The target is a transposase IS204/IS1001/IS1096/IS1165 zinc-finger domain-containing protein from Gammaproteobacteria, possibly just one domain of it.

Target sequence: MNDKDLYQQILGIPKPWSVTDVGLKLDGGKIEVRVSAPSSADMHCPVCQKVCPRHDKRERRWRHLDTCQYQTVLVAQVPRVKCEEHGIKQINVPWAEERSRFTALFEILVIDWLKEASVSAVARQLDIRWE

Starting design, an 86-residue minibinder: QNKKAFYYYDLMSIYLYLQSRKVKDRSKKRELRKLLREHEREHRELRKMKIALKKDSSPDMRKAIEKELKSQFDIMSEIVKVINEN

Predicted starting complex, target first:
């Protein structure tokens, strides 16, 4: 199935993470790309990089590049770890900056696009607000 | 100049076009040009189908859209493969 391969390649998703599902939500106008890591995979404190036990996990969503005229959302269950030195912390994921609602590739493309076009034009095309 | 690309294409299409411009090999450039034109044709067809789906959400229309999406994923995956092979 080439849809998983496309997103795996484009997002540059490293092990232990992989694209596990690409779901078409026609009624919602979205393509959902699910990414996961095995429960056995080591997770690291984002501050000190030590391997830490998992505390819990939370579903996170990031807007990715619109594909085939559908809004594309990357979805993952993101662990928080319990670091002895730094407390409960969400791990770093390889496809997005901390606290961002957008994939890193999305942000890079938007930045490159803003070099060529106005902020209001880009915001209108992307259906987002720049406030 | 790519004014139509920004209005007709989504961000993935723009990304693939920009990445294709980085390829220097003459033979690969020709192959990418053909694939991008095929992608553009299928993108336009899907746009028509999405408009039709809003007016008629029959099971047959949904199957047609799913088939077209699979075709577009196949083309996009080939574009990425050619770009990455050097």
């Amino acid at each position: 199935m080439n849809d998983k391969d496309l997103y795996q390649q484009i997002l540059g998703i490293p092990k232990p993470w992989s694209v596990t599902d690409v779901g078409l939500k026609l009624d919602g106008g979205k393509i959902e790309v699910r990414v996961s890591a095995p429960s056995s995979a080591d997770m690291h404190c984002p501050v000190c990089q030590k391997v830490c036990p998992r505390h819990d996990k939370r579903e996170r969503r990031w807007r990715h590049l619109d594909t085939c005229q559908y809004q594309t959302v990357l979805v993952a269950q993101v662990p928080r770890v319990k670091c002895e030195e730094h407390g409960i912390k969400q791990i770093n994921v390889p496809w997005a900056e901390e606290r961002s609602r957008f994939t890193a590739l999305f942000e890079i493309l938007v930045i490159d696009w803003l070099k060529e076009a106005s902020v209001s034009a880009v915001a209108r095309q992307l259906d987002i607000r720049w406030e | 100049q790519n004014k139509k690309a920004f209005y007709y294409y989504d961000l993935m299409s723009i990304y693939l076009y920009l990445q294709s411009r980085k390829v220097k090999d003459r033979s690969k450039k020709r192959e990418l040009r053909k694939l991008l034109r095929e992608h553009e044709r299928e993108h336009r067809e899907l746009r028509k189908m999405k408009i039709a789906l809003k007016k008629d959400s029959s099971p047959d229309m949904r199957k047609a859209i799913e088939k077209e999406l699979k075709s577009q994923f196949d083309i996009m995956s080939e574009i990425v493969k050619v770009i990455n092979e050097n």

The site on the target combines a helical stretch from Asn2 to Ile10, strand residues around Leu24, a loop from His64 to Tyr70, and a largely hydrophobic helical patch including Phe106, Leu109 and Trp113.

All structures and outcomes here come from computational prediction, with nothing measured. Each trial mutates the binder and is compared with the incumbent, the best design so far.

## Trial 1: position 76

Q: What does Met76→Tyr do in the binder's fourth helix?

A: Predicted binding is unchanged. Methionine lies against the target's Leu6 and Thr67, and tyrosine keeps both while reaching Cys68. The ring fits without a clear benefit, so the starting design remains the incumbent.

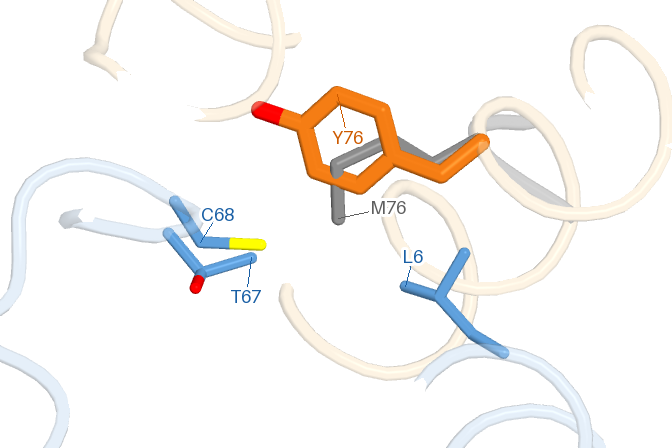
Met76→Tyr beside target Leu6, Thr67 and Cys68, with the old side chain gray, the new one orange and target residues blue. These views use one predicted model apiece and draw its polar contacts as dashes; the text counts only contacts that most of the models share.

## Trial 2: position 69

Q: How does Leu69→Ile, in the same helix, fare?

A: It ranks higher and becomes the incumbent. Both isomers contact the target's Leu24, Cys68 and Tyr70. Elsewhere, binder Phe73 gains target Val22, binder Tyr15 gains Leu109 and binder Asp10 gains Gln69, while binder Met76 loses Thr67. Isoleucine branches closer to the backbone, which may let the surrounding interface settle more snugly.

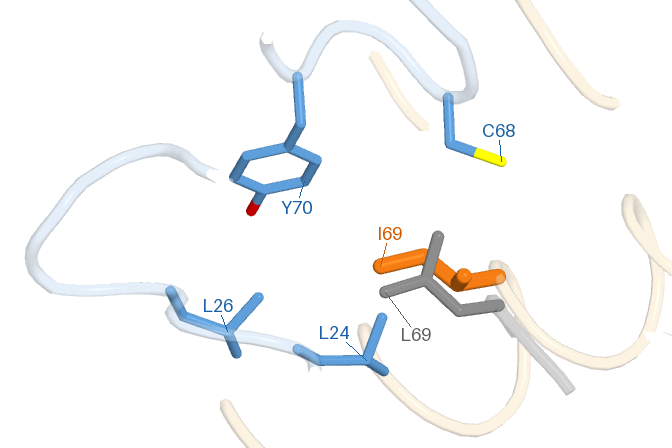
Leu69→Ile with target Leu24, Leu26, Cys68 and Tyr70.

## Trial 3: position 19

Q: Does Gln19→Glu, in the second helix, make a difference?

A: The ranking stays about level. Neither side chain has a lasting contact with the target, so the added negative charge seems to matter little. The incumbent keeps Gln19.

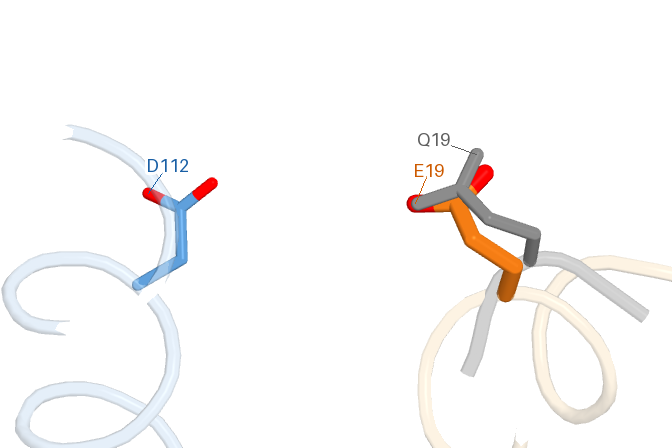
Gln19→Glu with target Asp112.

## Trial 4: position 77

Q: What follows from Ser77→Glu in the fourth helix?

A: Predicted binding is sharply reduced, and the mutation is dropped. Serine rests against the target's Asn2, whereas the glutamate variant cannot be placed reliably on the target. Repulsion from the target's nearby Asp3 and Asp5 is a plausible cause.

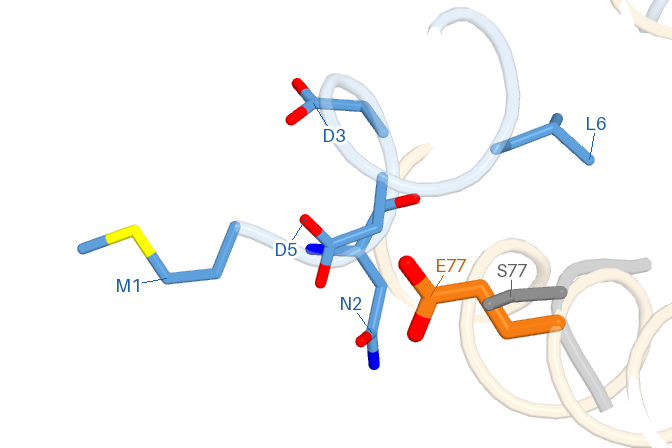
Ser77→Glu laid onto the incumbent's pose, with target Met1, Asn2, Asp3, Asp5 and Leu6.

## Trial 5: position 11

Q: What about Leu11→Asn in the second helix?

A: This variant ranks lower, so Leu11 stays. Leucine nestles among the target's Leu65, Phe106, Trp113 and Leu126. Asparagine still hydrogen-bonds to the backbone of target Asp66 but loses both aromatic partners. A polar amide is probably a poor filling for this oily patch, even with small contact gains elsewhere.

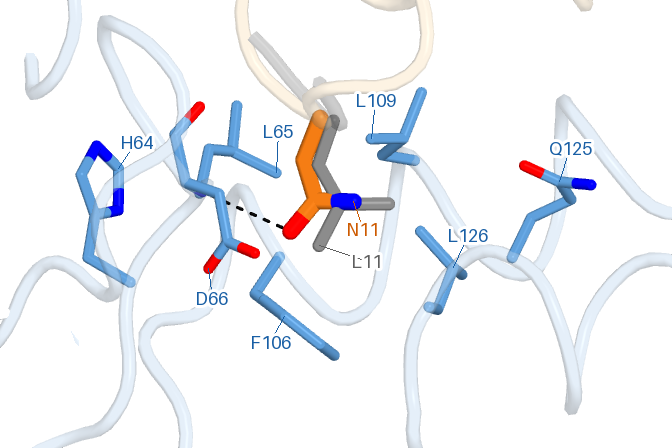
Leu11→Asn with target His64, Leu65, Asp66, Phe106, Leu109, Gln125 and Leu126.

## Trial 6: position 73

Q: How does the design respond to Phe73→Leu in the fourth helix?

A: It ranks far lower, and Phe73 is retained. The ring spans the target's Asp3, Leu6, Tyr7, Val22 and Cys68, while leucine misses Tyr7 and Val22. Binder Tyr15 also loses target Ile10, and binder Glu66 loses Leu26. Being hydrophobic is apparently not enough: this pocket seems to need the reach of an aromatic ring.

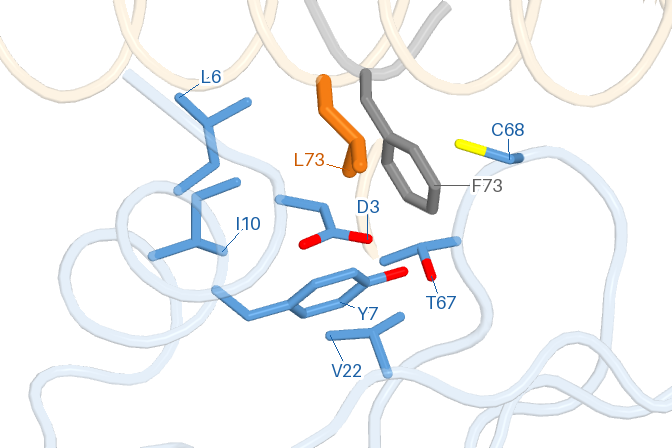
Phe73→Leu with target Asp3, Leu6, Tyr7, Ile10, Val22, Thr67 and Cys68.

## Trial 7: position 77

Q: What happens with Ser77→Leu?

A: Predicted binding is improved, making this the new incumbent. Serine reaches only the target's Asn2, but leucine extends to Asp5 and Leu6, and binder Phe73 picks up target Leu24. Set beside the glutamate result, this suggests that extra size is useful here when it brings nonpolar surface without negative charge.

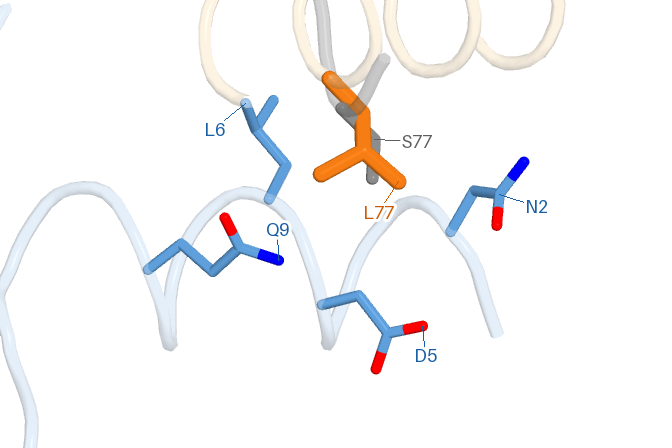
Ser77→Leu with target Asn2, Asp5, Leu6 and Gln9.

## Trial 8: position 12

Q: Where does Met12→Val, in the second helix, leave the design?

A: Predicted binding is reduced, so the incumbent keeps Met12. Valine preserves the main-chain hydrogen bond with the target's Asp66 and the contact with Thr67, but gives up Ile10 and Leu65. It is probably too short to bridge these hydrophobic residues as the long, flexible methionine does.

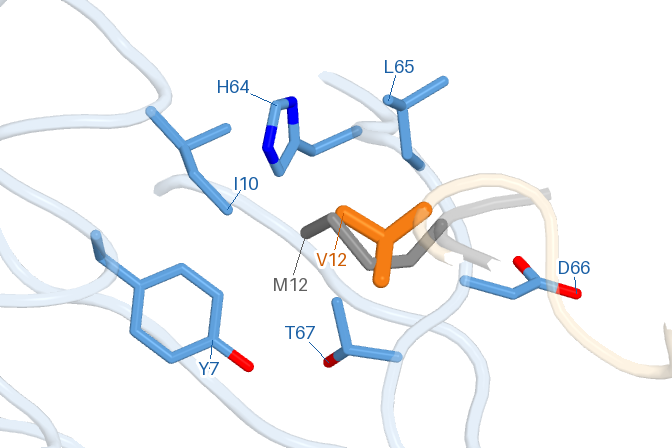
Met12→Val with target Tyr7, Ile10, His64, Leu65, Asp66 and Thr67.

## Trial 9: positions 10, 66 and 77

Q: What is the combined effect of Asp10→Glu/Glu66→Pro/Leu77→Val?

A: The variant ranks much lower and is set aside. No dependable model of its complex emerges. In the incumbent, the binder's loop residue Asp10 hydrogen-bonds to the backbone of target Cys68 and Gln69, binder Glu66 touches Leu24, and binder Leu77 covers Asn2, Asp5 and Leu6.

A longer acid could misalign those bonds, proline could disrupt the fourth helix, and valine offers less reach. None is tested alone, so the cause remains open.

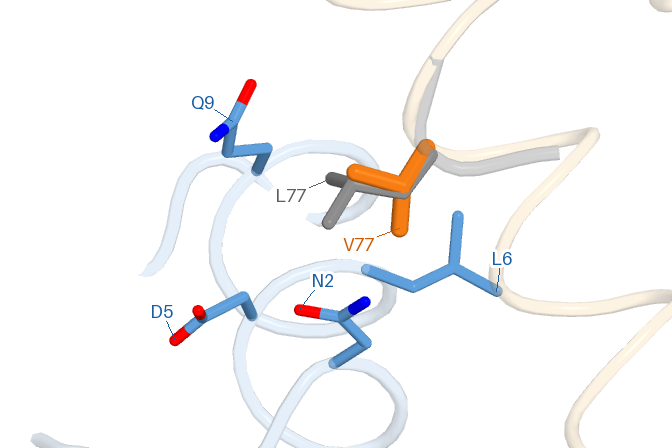
Leu77→Val laid onto the incumbent's pose, with target Asn2, Asp5, Leu6 and Gln9.

## Trial 10: position 73

Q: What does Phe73→Tyr change?

A: Predicted binding is essentially unchanged, and Phe73 stays. Tyrosine hydrogen-bonds to the target's Tyr7 and touches Thr67, but loses Val22 and Leu24. The polar gain may simply offset the hydrophobic loss. That tyrosine is tolerated where leucine is not supports a preference for an aromatic ring.

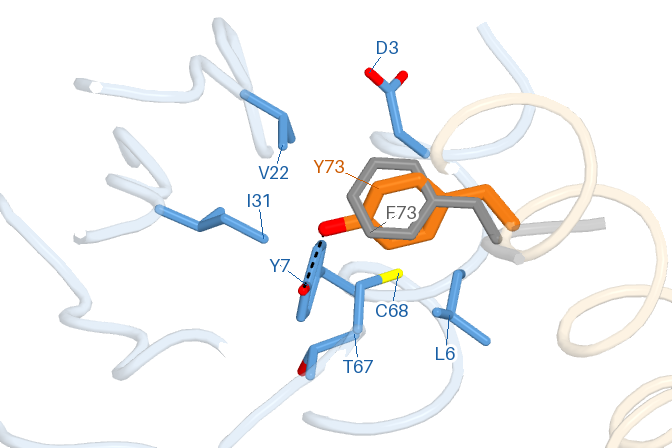
Phe73→Tyr with target Asp3, Leu6, Tyr7, Val22, Ile31, Thr67 and Cys68.

## Trial 11: positions 14, 70 and 81

Q: How does Ile14→Leu/Lys70→Tyr/Lys81→Asn compare with the incumbent?

A: It ranks higher, and all three mutations are carried forward. In the fourth helix, binder Tyr70 lies against target Leu24, where lysine had no stable partner. Binder Asn81 turns a glancing contact with target Gln9 into a hydrogen bond, and binder Phe73 gains Ile31. In the second helix, Leu14 gives up isoleucine's contact with target Trp113.

The added packing and the hydrogen bond could each help, but their contributions cannot be separated.

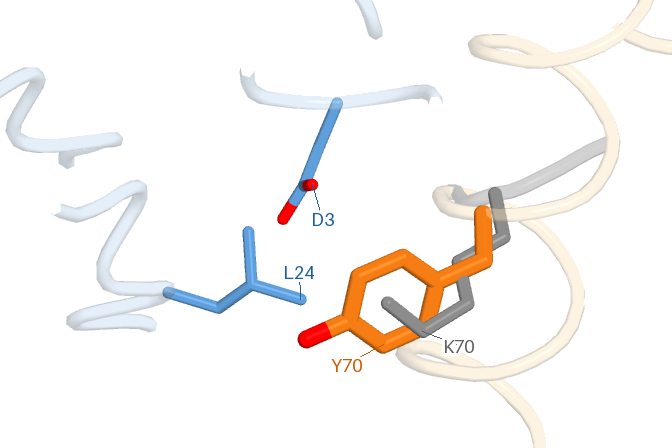
Lys70→Tyr with target Asp3 and Leu24.

## Trial 12: positions 2, 46 and 50

Q: What comes of Asn2→Ile/Leu46→Asn/Lys50→Ile?

A: Predicted binding is reduced, and none is kept. Near the binder's N-terminus, Ile2 loses asparagine's contact with target Glu116. In the third helix, Asn46 trades leucine's packing against target Cys68 for a hydrogen bond to its backbone. Binder Ile50 still touches target Gln69 and Tyr70, but cannot make lysine's hydrogen bond to the Gln69 backbone. Any of these losses might contribute.

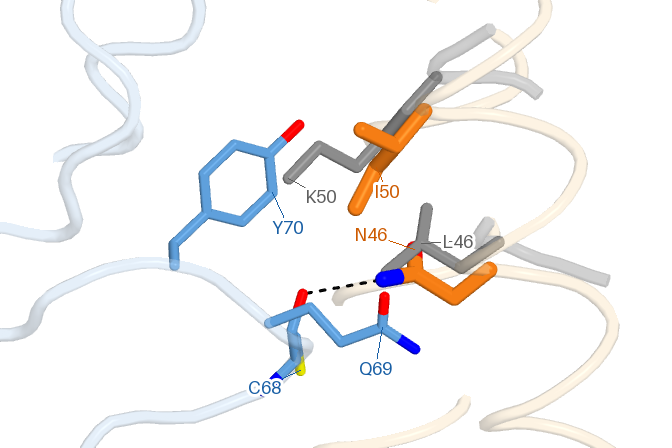
Lys50→Ile/Leu46→Asn with target Cys68, Gln69 and Tyr70.

## Trial 13: position 27

Q: Does Ser27→Lys, in the third helix, matter?

A: The variant ranks about the same. This position lies away from the target and neither residue engages it, which probably explains the indifference to size and charge. Ser27 remains.

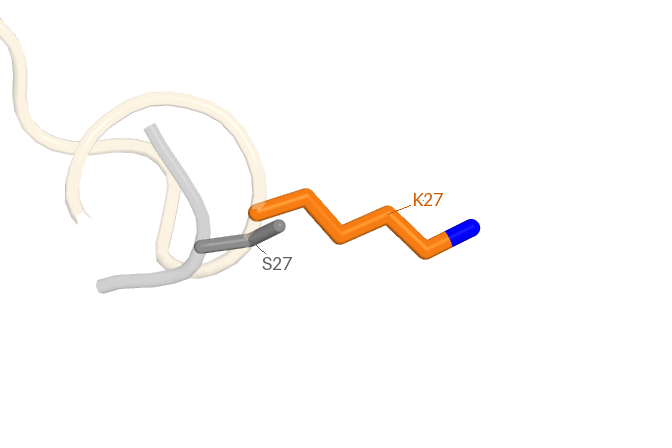
Ser27→Lys, with no target residue close enough to be drawn.

## Trial 14: positions 9, 65 and 72

Q: What is the result of Tyr9→Lys/Ile65→Val/Gln72→Leu?

A: Predicted binding is unchanged, and the incumbent stands. In a binder loop, Lys9 grazes target Gln125, where tyrosine had no regular contact. In the fourth helix, Val65 settles against target Leu26, which isoleucine only brushed, and Leu72 meets Cys68 as glutamine did. These shifts may be individually minor or may cancel out.

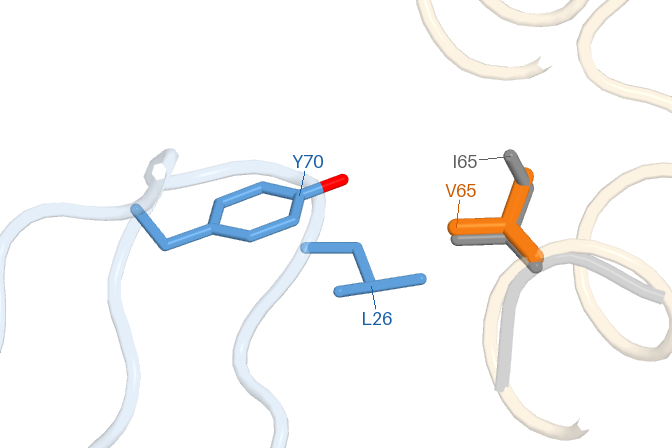
Ile65→Val with target Leu26 and Tyr70.

## Trial 15: position 53

Q: How does Leu53→Tyr, in the third helix, turn out?

A: The ranking hardly moves, so Leu53 is retained. Tyrosine adds a hydrogen bond to target Asp27 from a previously unengaged position. Binder Leu14 gains target Trp113, while binder Phe73 loses Ile31. A hydrogen bond at the rim may be worth little because water competes for the same groups.

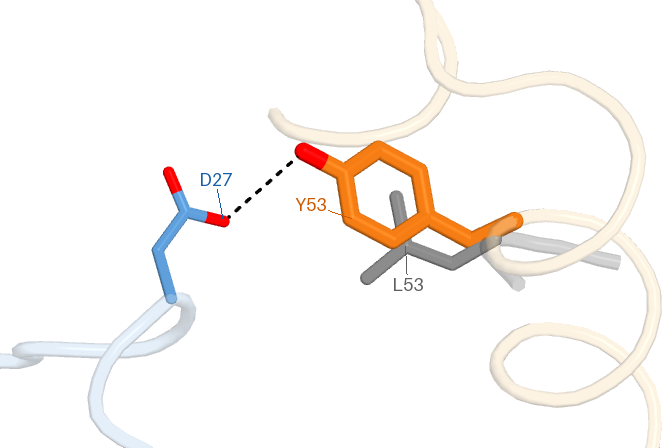
Leu53→Tyr with target Asp27.

## Trial 16: positions 2, 5 and 18

Q: What does Asn2→Phe/Ala5→Ile/Leu18→His do?

A: Predicted binding is greatly reduced, and the incumbent is kept. The variant has no trustworthy placement on the target. Beforehand, binder Asn2 contacts target Glu116, Ala5 in the first helix sits against Trp113, and Leu18 in the second skims Leu109. Added bulk at positions 2 and 5 could crowd the interface, or the more polar histidine could disturb packing, but the contacts cannot settle which.

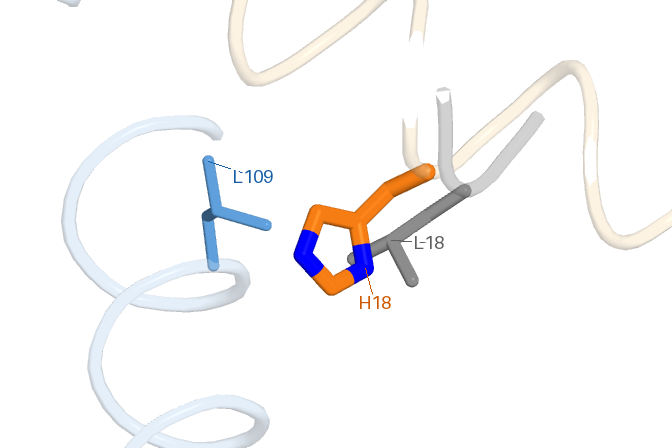
Leu18→His laid onto the incumbent's pose, with target Leu109.

## The resulting design

The overall best is the design from trial 11, carrying Ile14→Leu/Leu69→Ile/Lys70→Tyr/Ser77→Leu/Lys81→Asn. It ranks far higher than the starting design, and its interface is predicted with confidence.

Final sequence: QNKKAFYYYDLMSLYLYLQSRKVKDRSKKRELRKLLREHEREHRELRKMKIALKKDSSPDMRKAIEKEIYSQFDIMLEIVNVINEN

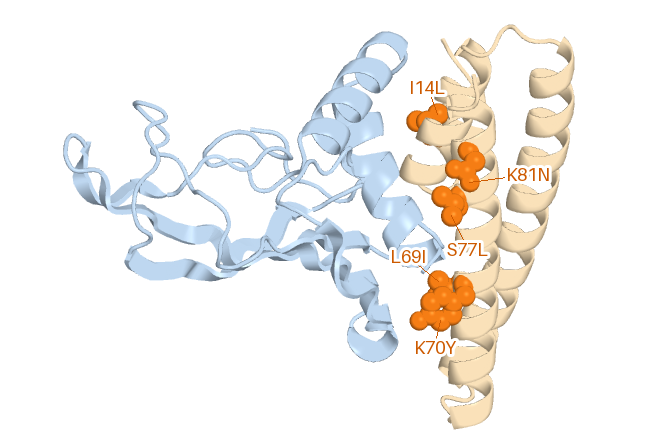
The whole final complex, with the target pale blue, the binder pale orange and side chains that differ from the start as orange spheres.

## What this target wants

The predictions favor two hydrophobic anchoring regions. In the binder's fourth helix, they favor an aromatic ring at 73, isoleucine at 69 against target Leu24, Cys68 and Tyr70, and leucine at 77 against the target's N-terminal helix. In the second helix, they favor leucine at 11 for the Phe106 and Trp113 patch, and a long nonpolar side chain such as methionine at 12 to reach target Ile10 and Leu65.

Around these anchors, the modelled binder grips the target's loop through main-chain hydrogen bonds to Asp66 and bonds from binder Asp10, His43 and Lys50 to Gln69. Those residues are sensible to preserve, though none is tested alone. Likewise, binder Tyr70 and Asn81 are favored only as part of a group with Leu14.

The predictions argue against negative charge at 77, a polar residue at 11, and smaller side chains at 12 or 73. Proline within the fourth helix and added bulk at 2 and 5 are suspect, on weaker evidence. The substitutions tried at 19, 27, 53 and 76 leave predicted binding about the same, so an extra contact does not by itself make a design rank higher.